# Nanobody substitutions against a UDP-glucose/GDP-mannose dehydrogenase domain

The target is a UDP-glucose/GDP-mannose dehydrogenase C-terminal domain-containing protein from Pseudomonadota.

Target sequence: MGQYVADRVARAMMKRGFPVVGSRILVLGLTFKENCPDIRNSKVVDVINALRDYNAIVDVHDPLADPDETKSEYGFSPAQSLPDTSNYEAIVVAVAHREYLDLGAQRLRALGKDGAVLFDVKAVFPKSDSDGRL

Starting nanobody binder, numbered sequentially along its chain: QVQLVESGGGLVQAGGSLRLSCAASGYIGDLLAAGWFRQAPGKEREGVAAMVVKKNLTLYADSVKGRFTISRDKGKNTVYLQMDSLKPEDTATYYCAATFRKGDGEKYLQWGQGTQVTVSS

Predicted structure:
Amino acid sequence: MGQYVADRVARAMMKRGFPVVGSRILVLGLTFKENCPDIRNSKVVDVINALRDYNAIVDVHDPLADPDETKSEYGFSPAQSLPDTSNYEAIVVAVAHREYLDLGAQRLRALGKDGAVLFDVKAVFPKSDSDGRL
Amino acid sequence: QVQLVESGGGLVQAGGSLRLSCAASGYIGDLLAAGWFRQAPGKEREGVAAMVVKKNLTLYADSVKGRFTISRDKGKNTVYLQMDSLKPEDTATYYCAATFRKGDGEKYLQWGQGTQVTVSS
Repeated sequence: MGQYVADRVARAMMKRGFPVVGSRILVLGLTFKENCPDIRNSKVVDVINALRDYNAIVDVHDPLADPDETKSEYGFSPAQSLPDTSNYEAIVVAVAHREYLDLGAQRLRALGKDGAVLFDVKAVFPKSDSDGRL
Repeated sequence: QVQLVESGGGLVQAGGSLRLSCAASGYIGDLLAAGWFRQAPGKEREGVAAMVVKKNLTLYADSVKGRFTISRDKGKNTVYLQMDSLKPEDTATYYCAATFRKGDGEKYLQWGQGTQVTVSS
């Protein structure tokens, strides 16, 4: 699952001319399920680790995931606020928190560069609005 | 400071083959990953092939899968793209890109200057 998602994201990035290695990837959502603060047994960590194995720079955002708990459990802390830059080559919606759904696909794409990949792991946006989904 | 230089481009008839080379000068660290990209006139640059050294992982664009092969020569700091069964739509400037880790742990990405591949029908 995690490696499969990472491979799909990397392929989509290559189609957009991004090198993957050294590219910035924003992963949205870390908790076990949407709208829940529980980080135990998160499969998103597998996605994050697989993307990092491509030597991409992976930033993680999840306003429901406690930073201290996450650092204790997984060795990193997710950001609590969405970034105010547009420098990502890929945006991966890994957990469908209400905040992400309320923003919508267009606003999430704006977190990235022109032509950035939007990958909708949970398939919660219309198919035409993303560059890949499960 | 690493510099990447592509070579091996040229004019070839459809169905033919070319082998592109990407030589890294000043390589003093570990090659982590490399890729080949192409850009045709009036089009956006696209990834063609990529490799991740430590995992022996390769990826190819669907348009070249089965025809192109990325590889490297560990001893010569060189990455290759073998291009077989070439088609006119493969005509483009081909670029290599690679990421290295220096001994102090710093990573850096370098791009080559590009080499022209022209496939005639």

Every structure and effect on binding described here is computed rather than measured.

## Round 1

What does V52L, in the binder's CDR2, do to predicted binding?

It impairs it severely. V52 rests against target Y54, whereas the leucine variant cannot be placed on the target with confidence. Leucine is also hydrophobic but reaches farther, which suggests that this spot suits a compact side chain. The starting design remains the running best.

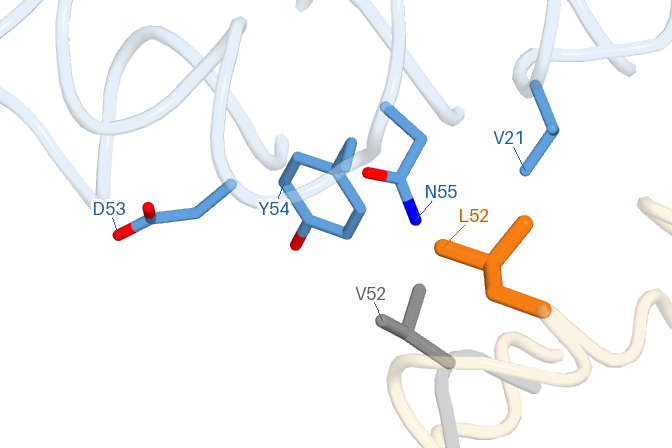
V52L near target V21, D53, Y54 and N55, with the old side chain gray, the new one orange and target residues blue. Here and below, any dashes link polar atoms that lie close in one sampled model; the discussion ignores those that don't recur across predictions.

## Round 2

Is the V52I variant predicted to be a stronger or weaker binder than the running best?

Weaker. Isoleucine keeps valine's branching near the backbone and adds just one carbon, yet no reliable pose emerges. The fit against target Y54 appears sensitive to even small changes, and V52 stays.

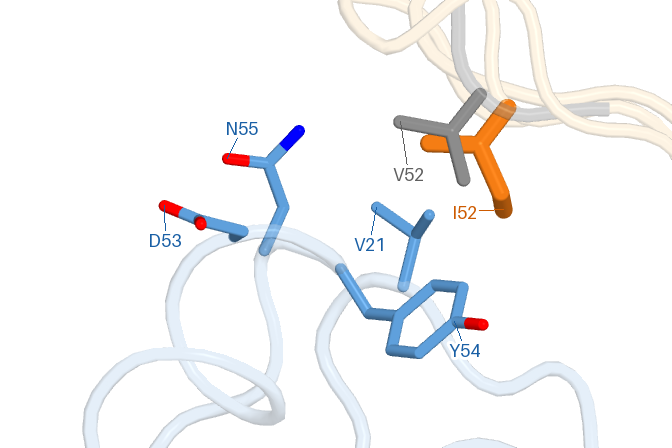
V52I beside target V21, D53, Y54 and N55.

## Round 3

Would L59A, also in CDR2, likely compromise the binder's hold on the target?

Yes, the predicted hold weakens. L59 lies against A10 and M14 on a target helix, while the alanine variant has no dependable placement. Alanine is probably too short to cover this nonpolar patch, so leucine is retained.

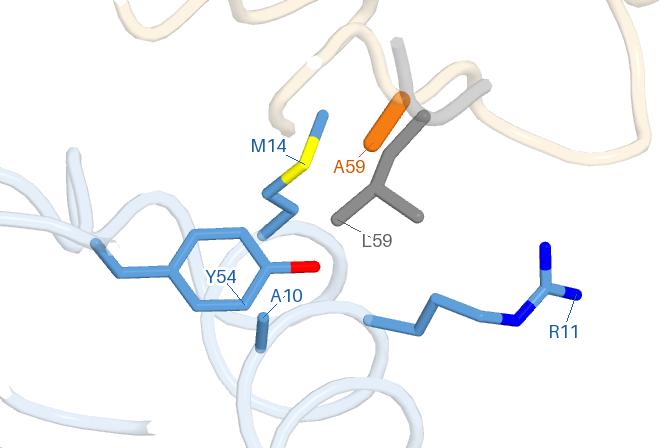
L59A with target A10, R11, M14 and Y54.

## Round 4

With L59Q instead, would the binder be expected to hold the target more firmly?

No, less firmly, and the pose is again uncertain. Glutamine is near leucine in size, but its polar amide is a poor partner for target A10 and M14. The position seems to need hydrophobic character as well as reach. L59 stays.

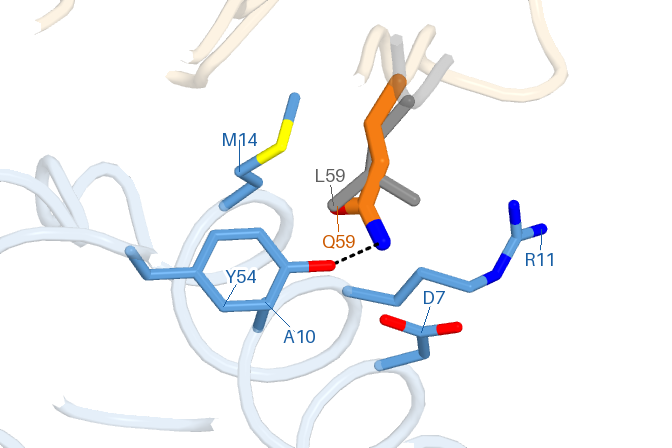
L59Q with target D7, A10, R11, M14 and Y54.

## Round 5

Will the target be bound less tightly after A33M in CDR1?

Yes, less tightly, by prediction. The binder's A33 touches target V21, and methionine leaves the complex without a trustworthy pose. Its long side chain may crowd a place where the two proteins come close. The substitution is dropped.

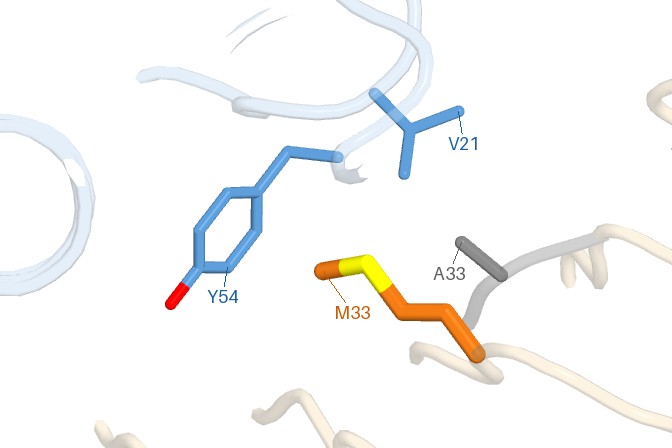
A33M near target V21 and Y54.

## Round 6

Does the K55A variant, altered in CDR2, show enhanced predicted affinity over the running best?

No, diminished. The binder's K55 lies along target D53 and forms a salt bridge with it. Alanine offers neither the charge nor the long chain, which plausibly explains why no convincing pose is found. K55 is kept.

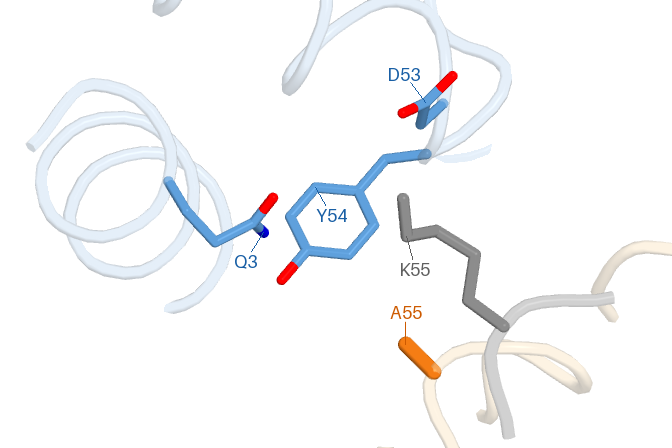
K55A near target Q3, D53 and Y54.

## Round 7

What do K55M and L57I, together in CDR2, do to predicted binding?

They impair it, and the pose is unresolved. Methionine preserves much of lysine's length but cannot form the salt bridge to target D53, while the binder's L57 only grazes target Q3 beforehand. Lost charge would fit round 6, though isoleucine may contribute too. Neither substitution is kept.

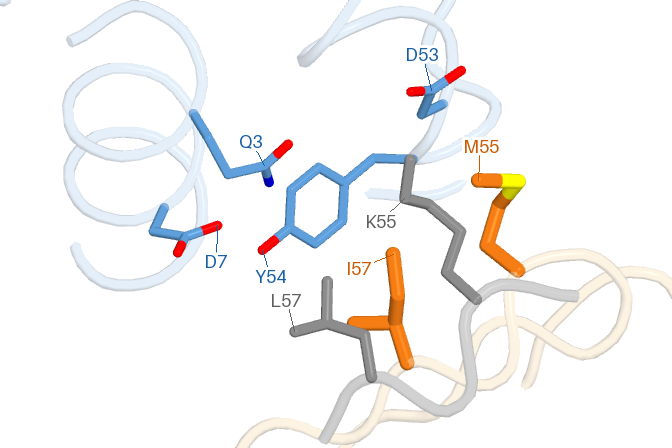
K55M and L57I with target Q3, D7, D53 and Y54.

## Round 8

Is a variant with A34M in CDR1 and K107Y in CDR3 predicted to bind more strongly or more weakly than the running best?

More strongly, and it becomes the running best. Binder position 34 makes no consistent target contact with either side chain. Position 107 trades lysine's hydrogen bond to target N55 for tyrosine's contacts with P19, G22 and S23 and a hydrogen bond to E89. A broad ring with a hydroxyl tip can plausibly serve both the loop surface and the acid.

The pose also shifts. Binder L32, L57 and L59 gain contacts with target V21, D53 and V20, respectively, while binder W111 leaves P19. Since the substitutions arrive together, neither can take sole credit.

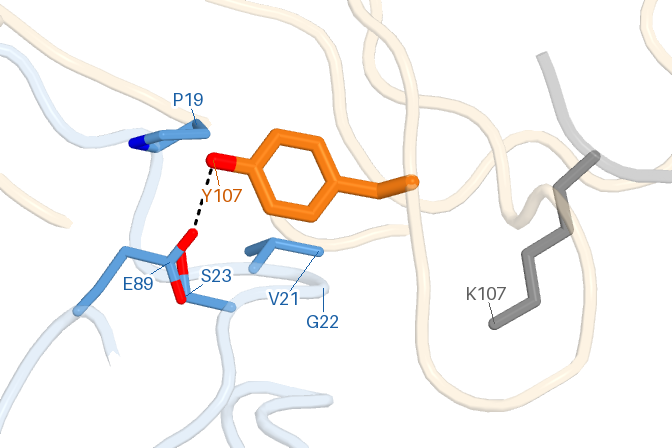
K107Y with target P19, V21, G22, S23 and E89, the old binder laid onto the new pose.

## Round 9

Would D104E with E106Y, both in CDR3, likely compromise the binder's hold?

Yes, the modelled hold loosens, and the variant has no reliable pose. Beforehand, D104 has no lasting target contact and E106 merely brushes target I57, so the contacts do not explain the decline. Both substitutions are discarded.

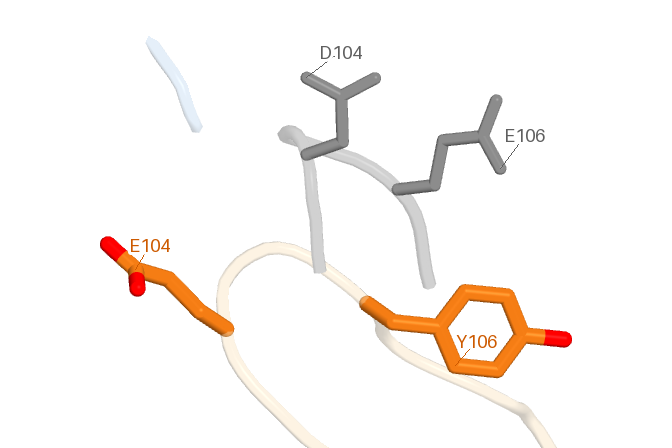
D104E and E106Y, with the variant laid onto the earlier design's pose and no target residue close enough to draw.

## Round 10

With L32E in CDR1, would the binder be expected to hold the target more firmly?

Yes, more firmly, making this the running best. L32 leans on target V21, whereas E32 hydrogen-bonds to target N55. A carboxylate is a good acceptor for asparagine's amide, which may account for the gain. Meanwhile, binder Y107 picks up target I57 and gives up P19, S23 and the bond to E89, so those three contacts appear dispensable.

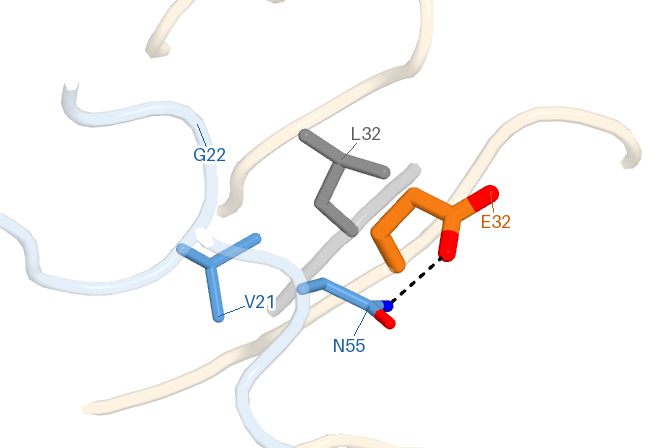
L32E with target V21, G22 and N55.

## Round 11

Will the target be bound less tightly after K54D in CDR2?

Yes, far less tightly in the prediction. The binder's K54 has no persistent target contact, and aspartate adds a hydrogen bond to target N55, so the contacts alone do not explain the loss. One possibility is that the reversed charge sits poorly near binder E32 or target D53. K54 stays.

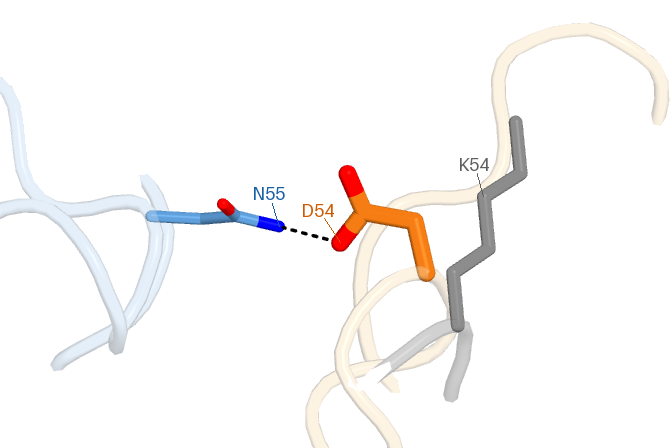
K54D beside target N55.

## Round 12

Does the L109T variant, altered in CDR3, show enhanced predicted affinity over the running best?

No, comparable. L109 sits against target P19, which the shorter, more polar threonine hardly reaches. That contact seems to contribute little, and the running best keeps leucine.

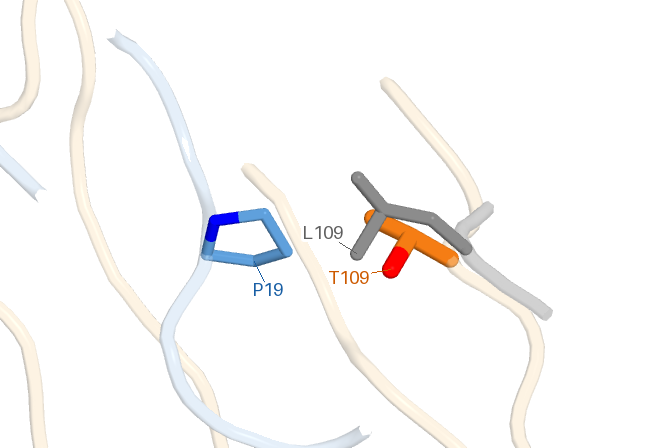
L109T beside target P19.

## Round 13

What does A33G, in CDR1, do to predicted binding?

It enhances it, and the variant becomes the running best. Alanine contacts target V21, while glycine only skims it, so added contact cannot be the reason. Removing the methyl group may relieve crowding or let the loop settle more comfortably. Either fits the poorer result with bulky methionine in round 5.

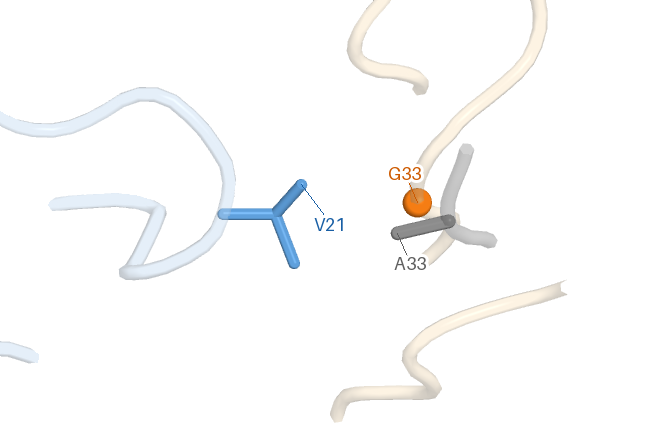
A33G beside target V21.

## Round 14

Is the V52E variant predicted to be a stronger or weaker binder than the running best?

Much weaker. Like valine in this design, glutamate touches target Y54 and N55, and it adds a hydrogen bond to N55. However, binder K55 loses its hydrogen bonds to N55 and the backbone of D53. Since leucine and isoleucine also fare poorly here, excess size is the likeliest shared cause, perhaps compounded by charge. V52 remains.

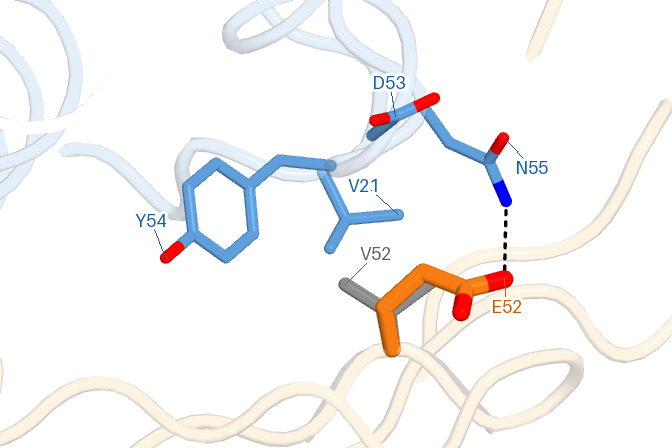
V52E with target V21, D53, Y54 and N55.

## Round 15

Would L59R likely compromise the binder's hold on the target?

Yes, the predicted hold weakens sharply, with no credible pose. L59 now nestles among target A10, M14, V20 and Y54, where arginine would probably force a bulky charged group into largely nonpolar surroundings. As with alanine and glutamine, the result points to a need for a well-fitted hydrophobic side chain. Leucine is retained.

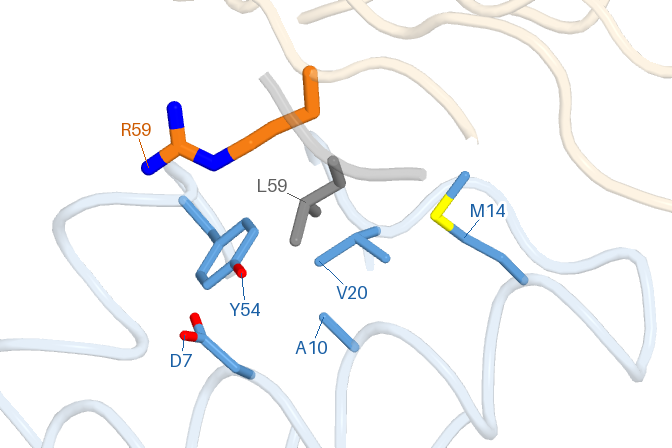
L59R with target D7, A10, M14, V20 and Y54.

## The overall best design

The best design comes from round 13 and carries L32E, A33G, A34M and K107Y. It is predicted to bind far better than the starting nanobody, with moderate confidence in the modelled interface.

Final sequence: QVQLVESGGGLVQAGGSLRLSCAASGYIGDLEGMGWFRQAPGKEREGVAAMVVKKNLTLYADSVKGRFTISRDKGKNTVYLQMDSLKPEDTATYYCAATFRKGDGEYYLQWGQGTQVTVSS

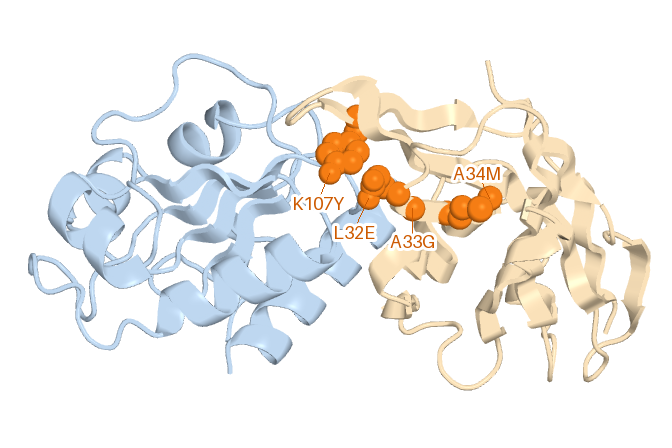
The whole final complex, with the target pale blue, the binder pale orange and side chains that differ from the start as orange spheres.

## What this target wants from a binder

The predictions favor a closely fitted CDR2: hydrophobic leucine at 59 against target A10, M14, V20 and Y54, compact valine at 52 against Y54 and N55, and positively charged lysine at 55 paired with D53. Binder L57 adds contact with D53 and Y54.

In CDR1, they favor glutamate at 32 as a hydrogen-bond partner for target N55, and glycine at 33 beside V21. In CDR3, Y107 covers target G22 and I57, though its benefit is not separated from that of M34. Position 109 tolerates threonine.

The framework also contributes in the model, although these positions are untested. Binder F37 covers target G17, F18 and P19, binder G47 makes a backbone hydrogen bond with M14, and binder D62 forms a salt bridge with R11.

The predictions disfavor enlarging binder positions 33 or 52, shortening 59 or making it polar, and removing the charge at 55. They also warn against counting on every new hydrogen bond: acids at binder positions 52 and 54 both reach target N55, yet predicted binding falls steeply.